Side-chain changes in a minibinder against ribosome-binding factor A

The target was bacterial ribosome-binding factor A.

Target sequence: MSIRTERVASVIKERIGEILIHDYSDPSNGFITVTDVKMTPDLKIAKVYFSVFGNEIVQSKAMKMLEGGKQHIRGMVASSVRLKFAPALQFFLDHTLEEADRINRLINKIHENDNKPSDDSE

Starting binder: MEAMIRVLEEFEKAGVLSSELRRSFERILRKVGAEGSVLEQVQTLILIAQVTERIAVRKGLDERPRVQELYGQMGDVIQEQLDVWARQ

Modelled complex:
């Protein structure tokens, strides 16, 4: 992903994160956060990965709610990033090993700062 | 952030979190509380809650009534921080 694409993805990640927390998180839908956003090189599609604190039923409801509100969310993102075309949104539930690895890496950074100076690039 | 730290101490007492992991989560929560935006704080709370739940499931402790009660307390902490966010 190019530097421009990464910069756009970062802005979109922040804006969608705000939207999902503000408008779409509640006890019935679970607590939703954006874990990553990946843009296609042409900036036409934003792949939005999100995480939900809640069981599988809650996670399924969250996915359906996001799909139903997709065009509304797209419009809010477009006004925030001032792109020529609002990117289409694709939502992916991020509850895989990759999510666990990200949390473990955060934990390891904390331990590395406190416990061991290492030559490893983590 | 302090409210979640107290809940994580209860997860440690319940056998879900090791002392080392609980202290690591506490350090993360204090750092985000001091340096992070309200959005980053909410996101961190949600992720820590999810990881804690996954650990409880992995250890076979998820169905214990005390652990279920603690899940509710984590939800309460997250909701309180969401309410702070909504008022700003």
């Amino acid at each position: 992903m190019s530097i421009r694409t990464e910069r756009v993805a970062s802005v979109i990640k922040e804006r969608i994160g705000e939207i999902l927390i503000h408008d779409y998180s509640d006890p019935s839908n679970g607590f939703i956060t954006v874990t990553d956003v990946k843009m296609t090189p042409d900036l036409k599609i934003a792949k939005v990965y999100f995480s939900v604190f809640g069981n599988e039923i809650v996670q399924s409801k969250a996915m359906k709610m996001l799909e139903g509100g997709k065009q509304h969310i797209r419009g809010m993102v477009a006004s925030s990033v001032r792109l020529k075309f609002a990117p289409a949104l694709q939502f992916f539930l991020d509850h895989t090993l990759e999510e666990a690895d990200r949390i473990n890496r955060l934990i390891n950074k904390i331990h590395e700062n406190d416990n061991k100076p290492s030559d490893d690039s983590e | 952030m302090e409210a979640m730290i107290r809940v994580l101490e209860e997860f440690e007492k319940a056998g879900v979190l090791s002392s080392e992991l609980r202290r690591s989560f506490e350090r993360i929560l204090r750092k985000v509380g001091a340096e992070g935006s309200v959005l980053e704080q909410v996101q961190t709370l949600i992720l820590i809650a999810q990881v804690t739940e996954r650990i409880a499931v992995r250890k076979g402790l998820d169905e214990r009534p005390r652990v279920q009660e603690l899940y509710g307390q984590m939800g309460d902490v997250i909701q309180e921080q969401l309410d702070v966010w909504a008022r700003q």

All structures and outcomes here were computed, so "stronger" and "weaker" reflect predictions about the interface and not measured affinities.

The first candidate had isoleucine in place of the binder's Val42 and was expected to bind about as well as the start. Both side chains reached from helix 3 to target Ile21, so the extra carbon apparently added little. The start remained the parent, the best design so far on which each mutation was made.

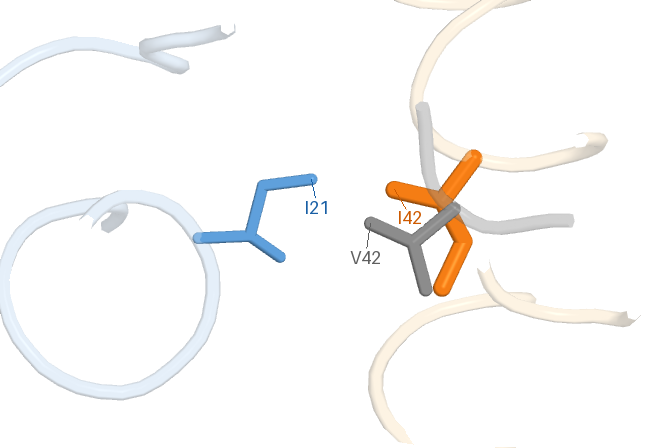
Isoleucine (orange) in place of Val42 (gray), with target Ile21 (blue). The close-ups each come from a single predicted structure, whose polar contacts are dashed; a bond that most other predictions lack is treated as absent in the text.

Leucine in place of Ile28 also left predicted binding about the same, and the parent was kept. The binder shifted, and this helix 2 residue moved from target Ile110 to Ile107, trading one hydrophobic partner for another.

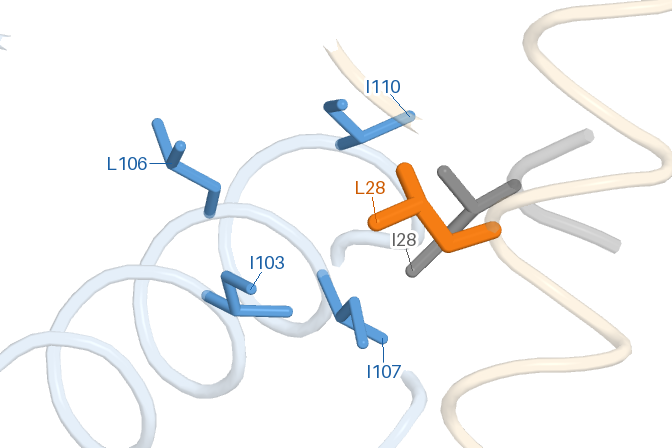
Leucine in place of Ile28, with target Ile103, Leu106, Ile107 and Ile110.

With tyrosine in place of Trp85 and leucine in place of Ala86, the next candidate was expected to be a stronger binder and became the parent. On helix 4, the smaller ring left target Glu18 but kept Ile21 and His22, while leucine rested against target His22, which alanine had only grazed. Fuller cover of that histidine may have helped, though neither mutation was tested alone.

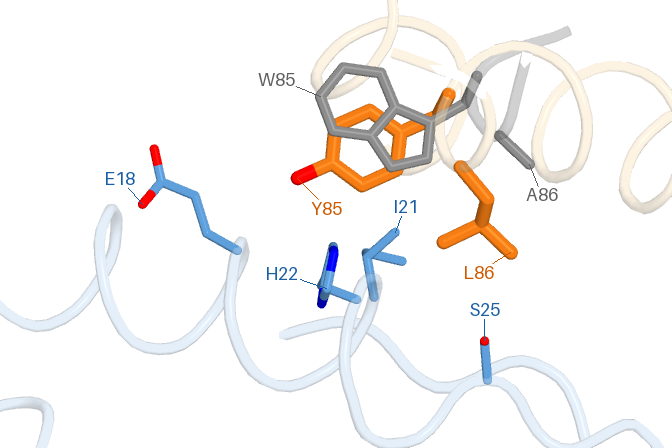
Tyrosine and leucine in place of Trp85 and Ala86, with the old binder laid onto the new pose beside target Glu18, Ile21, His22 and Ser25.

Aspartate in place of Glu35, with methionine in place of Arg54, gave a weaker predicted binder and was dropped. Position 35 had no lasting target contact in either form. Arg54, on helix 3, had hydrogen-bonded to the backbone of target Asp94 and His95, whereas methionine simply lay against Glu99. Losing those bonds was a plausible cost.

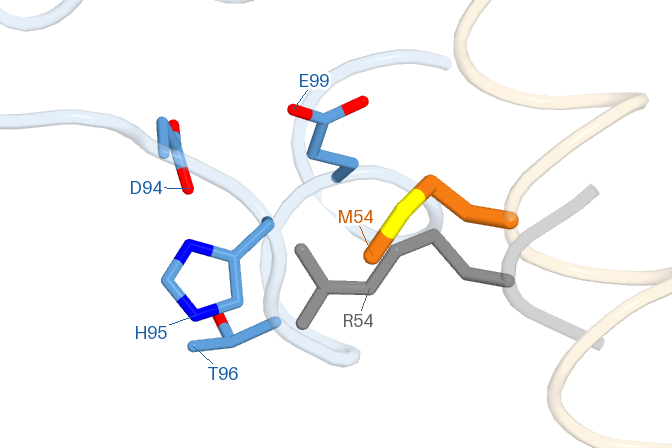
Methionine in place of Arg54, with target Asp94, His95, Thr96 and Glu99.

The candidate with alanine in place of Gln50 was expected to be a far stronger binder, and it became the parent. This helix 3 position gave up a hydrogen bond to target Ser51 and set a methyl group against Phe53. The binder shifted, bringing its Glu53 against target Gly54 and its Tyr71 against target Phe53. A small nonpolar side chain probably allowed a closer fit, worth more than the lost bond.

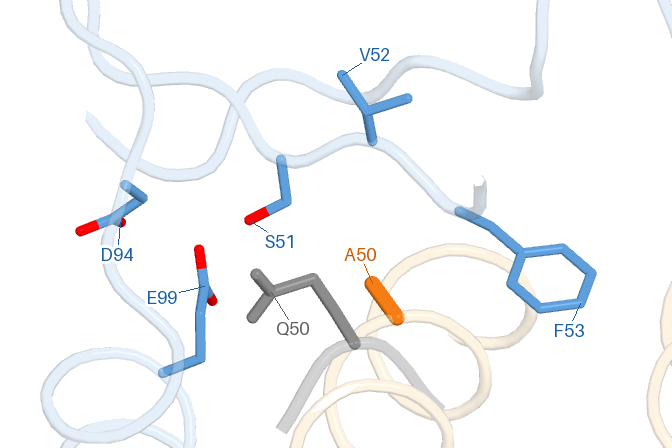
Alanine in place of Gln50, with target Ser51, Val52 and Phe53.

Lysine in place of Leu82 yielded a stronger predicted binder and was carried forward. On helix 4, it kept leucine's contact with target Phe31 and added a hydrogen bond to Ser25. Lysine likely suited this spot because its carbon chain could lie along the ring while its amino group reached a polar partner.

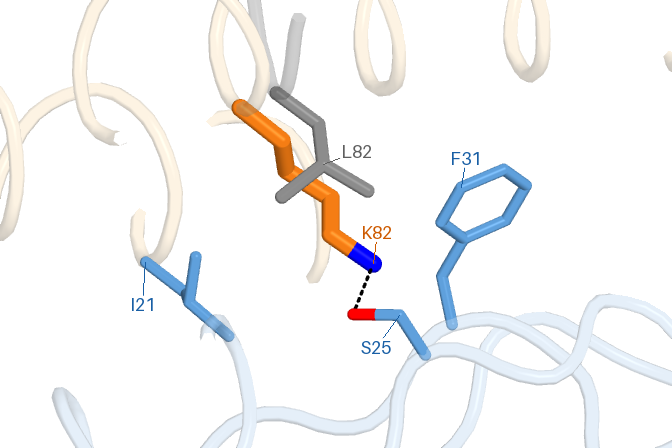
Lysine in place of Leu82, with target Ile21, Ser25 and Phe31.

Tryptophan in place of Leu47 and threonine in place of Glu53, both on helix 3, were expected to make a far weaker binder. Leucine had touched target Glu99, Arg102 and Ile103, but tryptophan kept only Ile103 as the binder moved. Threonine lost glutamate's hydrogen bonds to the backbone of target Gly54 and Asn55. Added bulk, shorter reach or both could have been responsible.

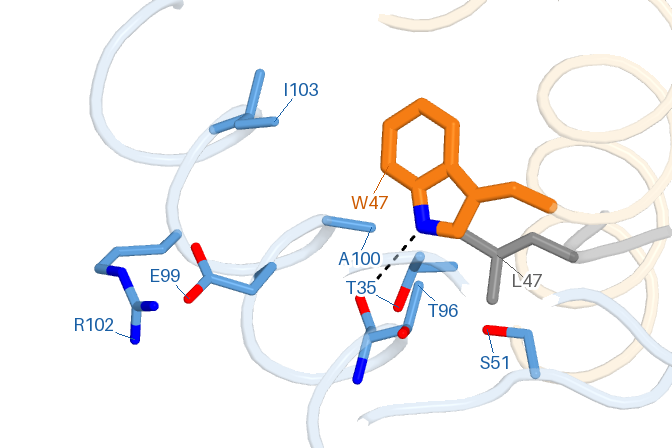
Tryptophan in place of Leu47, with target Glu99, Arg102 and Ile103.

With methionine in place of Ala49, the prediction was a much weaker binder. The longer helix 3 side chain reached target Phe31 as well as Phe53, but the binder's Ala50, Met74 and Ile78 all lost contact with Phe53. Methionine seemed to crowd its own neighbours off the ring.

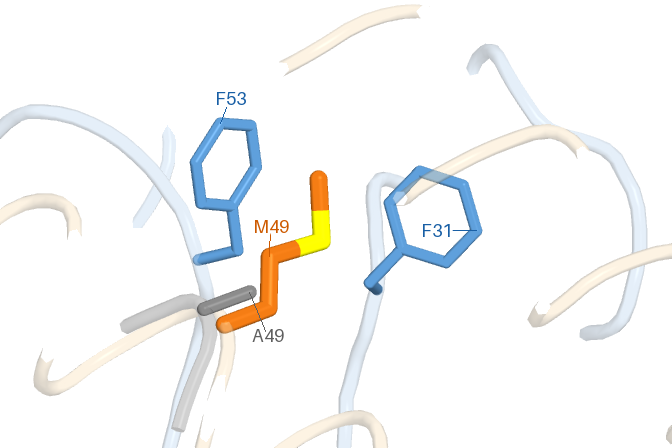
Methionine in place of Ala49, with target Phe31 and Phe53.

A candidate combining valine in place of Lys31 with tryptophan in place of Leu47 was expected to be a weaker binder. Position 31, on helix 2, switched from target Ile110 to Ile107, and position 47 lost target Arg102. Both candidates carrying Trp47 also separated binder Ile28 from target Leu106, suggesting that the large ring fitted poorly, although it was never tested alone.

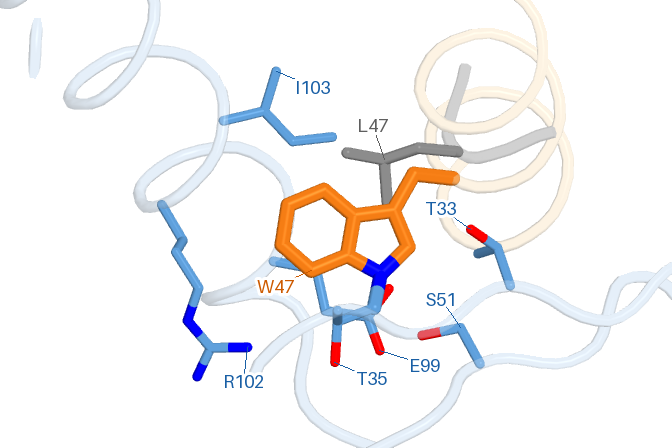
Tryptophan in place of Leu47, with target Thr33, Glu99, Arg102 and Ile103.

Serine in place of Val42 and glycine in place of Ala50 produced a far weaker predicted binder. Serine only brushed target Ile21, and glycine scarcely reached target Phe53. Both mutations removed nonpolar surface, and glycine may also have loosened helix 3. A new hydrogen bond from binder Arg54 to target Ser51 evidently did not compensate.

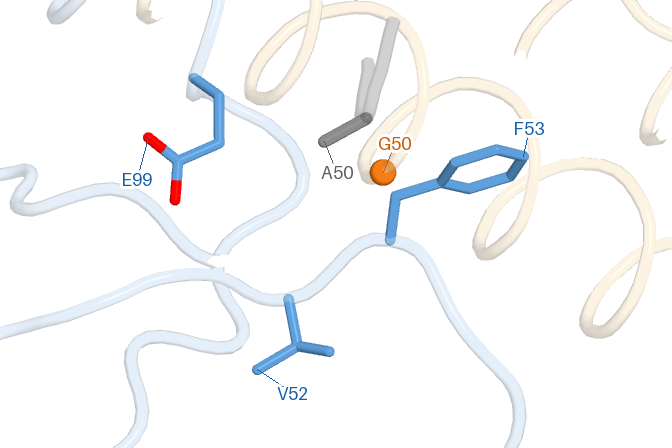
Glycine in place of Ala50, with target Val52, Phe53 and Glu99.

Next came alanine in place of Val42 and phenylalanine in place of Tyr71, expected to give a much weaker binder. Alanine nearly lost target Ile21, while the helix 4 ring still met target Phe53 without its hydroxyl. Helix 2 also lost contacts with target Leu106 and Ile110. Shrinking position 42 was again a suspect, but its effect could not be separated from the other mutation's.

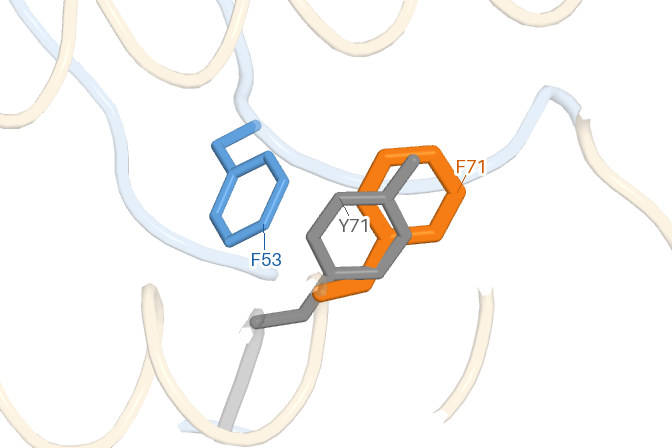
Phenylalanine in place of Tyr71, with target Phe53.

Serine in place of Val51, together with glycine in place of Ile78, made a far weaker binder in the predictions. The binder shifted, and position 51 left target Glu99 to hydrogen-bond with the backbone of Leu97. On helix 4, Ile78 had spanned target Phe31 and Phe53, whereas glycine hardly met Phe31, probably leaving a gap in the hydrophobic packing.

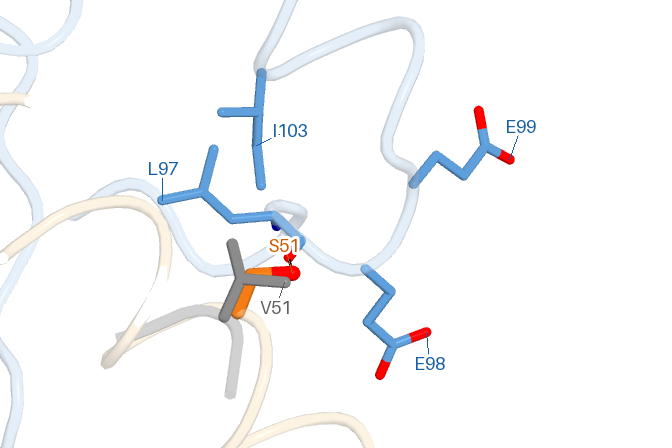
Serine in place of Val51, with target Leu97, Glu98, Glu99 and Ile103.

For histidine in place of Glu20 and glutamine in place of Glu53, expected binding was essentially unchanged, and the parent stayed. Position 20 only skimmed the target's tail in either form. Glutamine kept the contacts with target Phe53 and Gly54 and the backbone bond to Gly54, though not the one to Asn55. Length and hydrogen bonding therefore seemed to matter more here than charge.

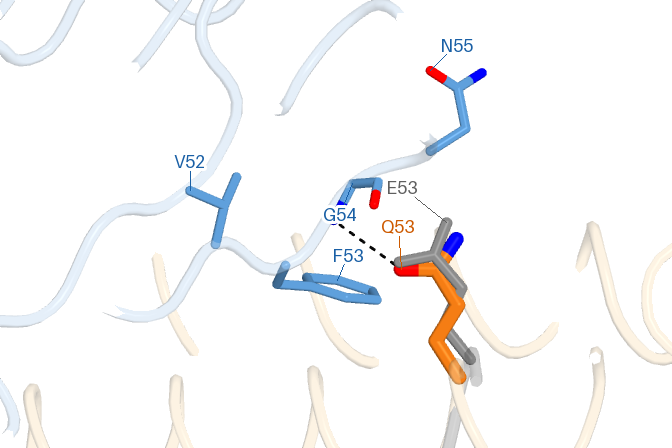
Glutamine in place of Glu53, with target Val52, Phe53, Gly54 and Asn55.

The candidate carrying aspartate in place of Gly75 and phenylalanine in place of Tyr85, both on helix 4, was expected to be a far weaker binder. It could not be placed reliably on the target, so no new contacts explained the result. In the parent, Gly75 lay near target Phe31 and Phe53, where a carboxylate might be unwelcome, and Tyr85 covered target Ile21 and His22.

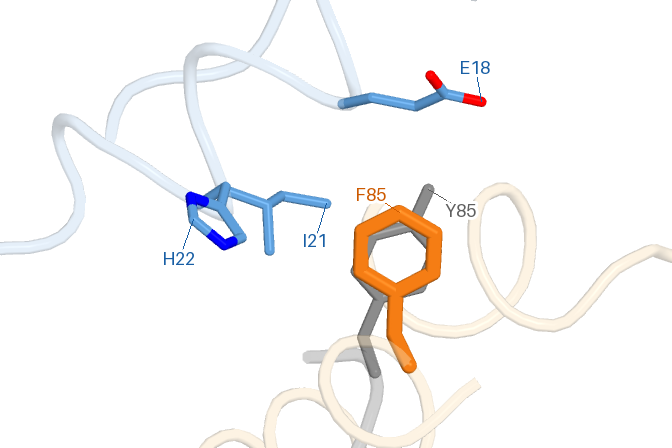
Phenylalanine in place of Tyr85, with target Glu18, Ile21 and His22.

Tyrosine in place of Arg27 and valine in place of Ala49 led to a much weaker predicted binder. On helix 2, a hydrogen bond to target His111 gave way to contact with Asp114. Valine still touched target Phe53, but binder Ile78 no longer did. This echoed the apparent crowding by methionine at position 49, though the lost bond may also have counted.

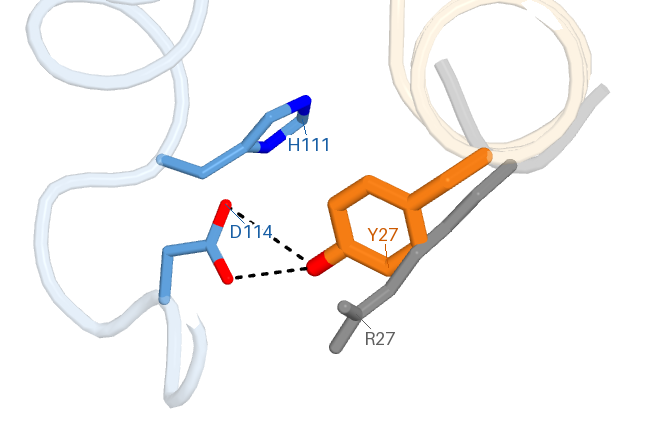
Tyrosine in place of Arg27, with target His111 and Asp114.

With leucine in place of Ile28 and glutamate in place of Tyr71, a weaker binder was expected. Leucine kept target Ile107 and exchanged Leu106 for Ile110, while glutamate retained little of tyrosine's contact with target Phe53. Since Leu28 had made little difference in an earlier parent, the missing aromatic ring was the likelier cause.

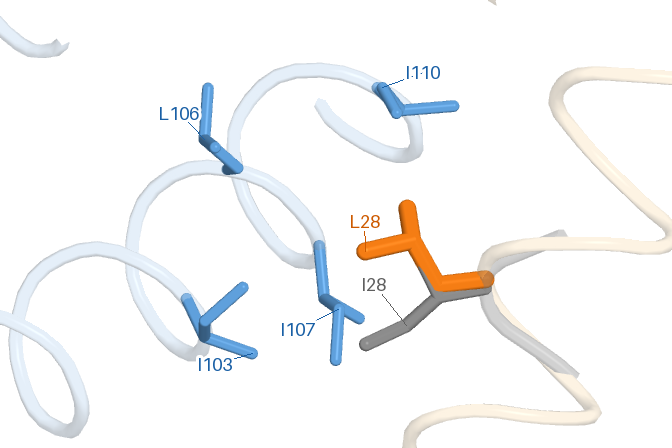
Leucine in place of Ile28, with target Leu106, Ile107 and Ile110.

Lysine in place of Ile78 was expected to make a far weaker binder. No trustworthy arrangement of the complex emerged, so the explanation rested on the parent. There isoleucine had nestled against target Phe31 and Phe53, where burying a charge would probably be costly.

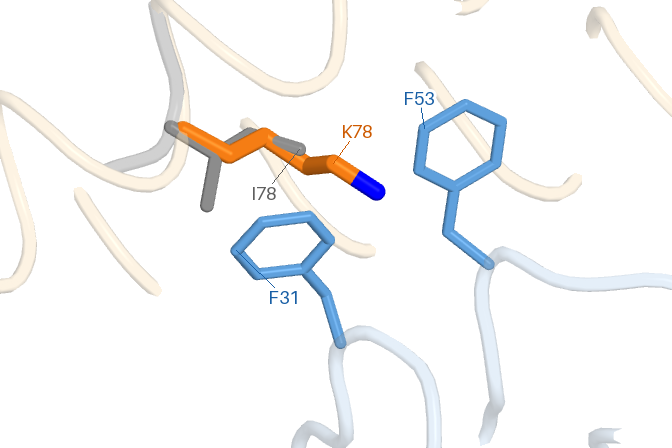
Lysine in place of Ile78, laid onto the parent's pose, with target Phe31 and Phe53.

Lysine in place of Tyr85 gave a much weaker predicted binder. Tyrosine had leaned on target Ile21 and His22, but lysine found no stable partner. As the binder shifted, its Leu86 lost those same residues and its Lys82 left target Phe31, suggesting that the ring had anchored this end of helix 4.

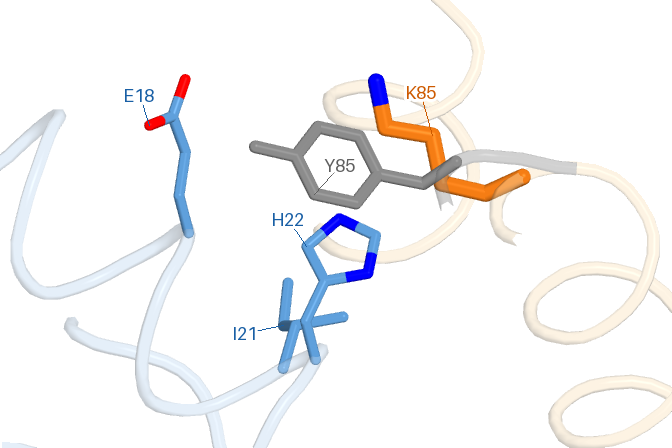
Lysine in place of Tyr85, with target Glu18, Ile21 and His22.

The best design overall was the parent carrying Ala50, Lys82, Tyr85 and Leu86. It was expected to be a far stronger binder than the start, and its interface was modelled with confidence.

Final binder: MEAMIRVLEEFEKAGVLSSELRRSFERILRKVGAEGSVLEQVQTLILIAAVTERIAVRKGLDERPRVQELYGQMGDVIQEQKDVYLRQ

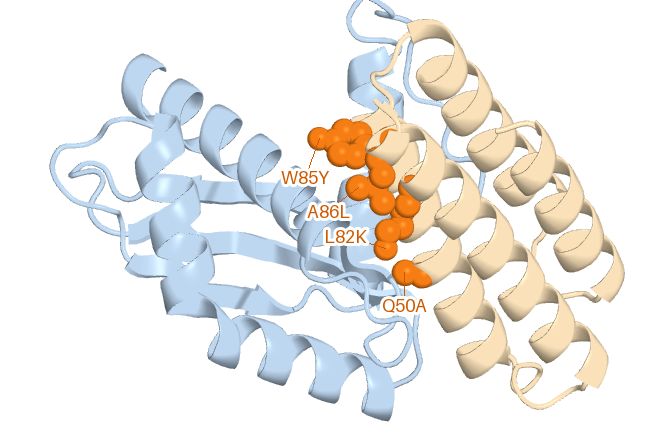
The final complex, with the target pale blue, the binder pale orange and the side chains that differ from the start as orange spheres.

The predictions favored close nonpolar packing around target Phe31 and Phe53. On the binder, this meant small alanines at 49 and 50, isoleucine at 78 and probably an aromatic ring at 71. Target Ile21 and His22 were best served by valine or isoleucine at binder position 42, tyrosine at 85 and leucine at 86, while binder Ile28 and Leu47 covered the target helix running from Glu99 to Ile110.

Polar groups were favored on side chains long enough to reach a partner: binder Lys82 to target Ser25, and binder Arg54 and a glutamate or glutamine at 53 to the target backbone. The predictions argued against extra bulk at 49, glutamine at 50, and lysine at 78 or 85. Less certainly, because the mutations came in pairs, they also disfavored tryptophan at 47, smaller residues at 42, glycine at 50 or 78, and acidic residues at 71 or 75.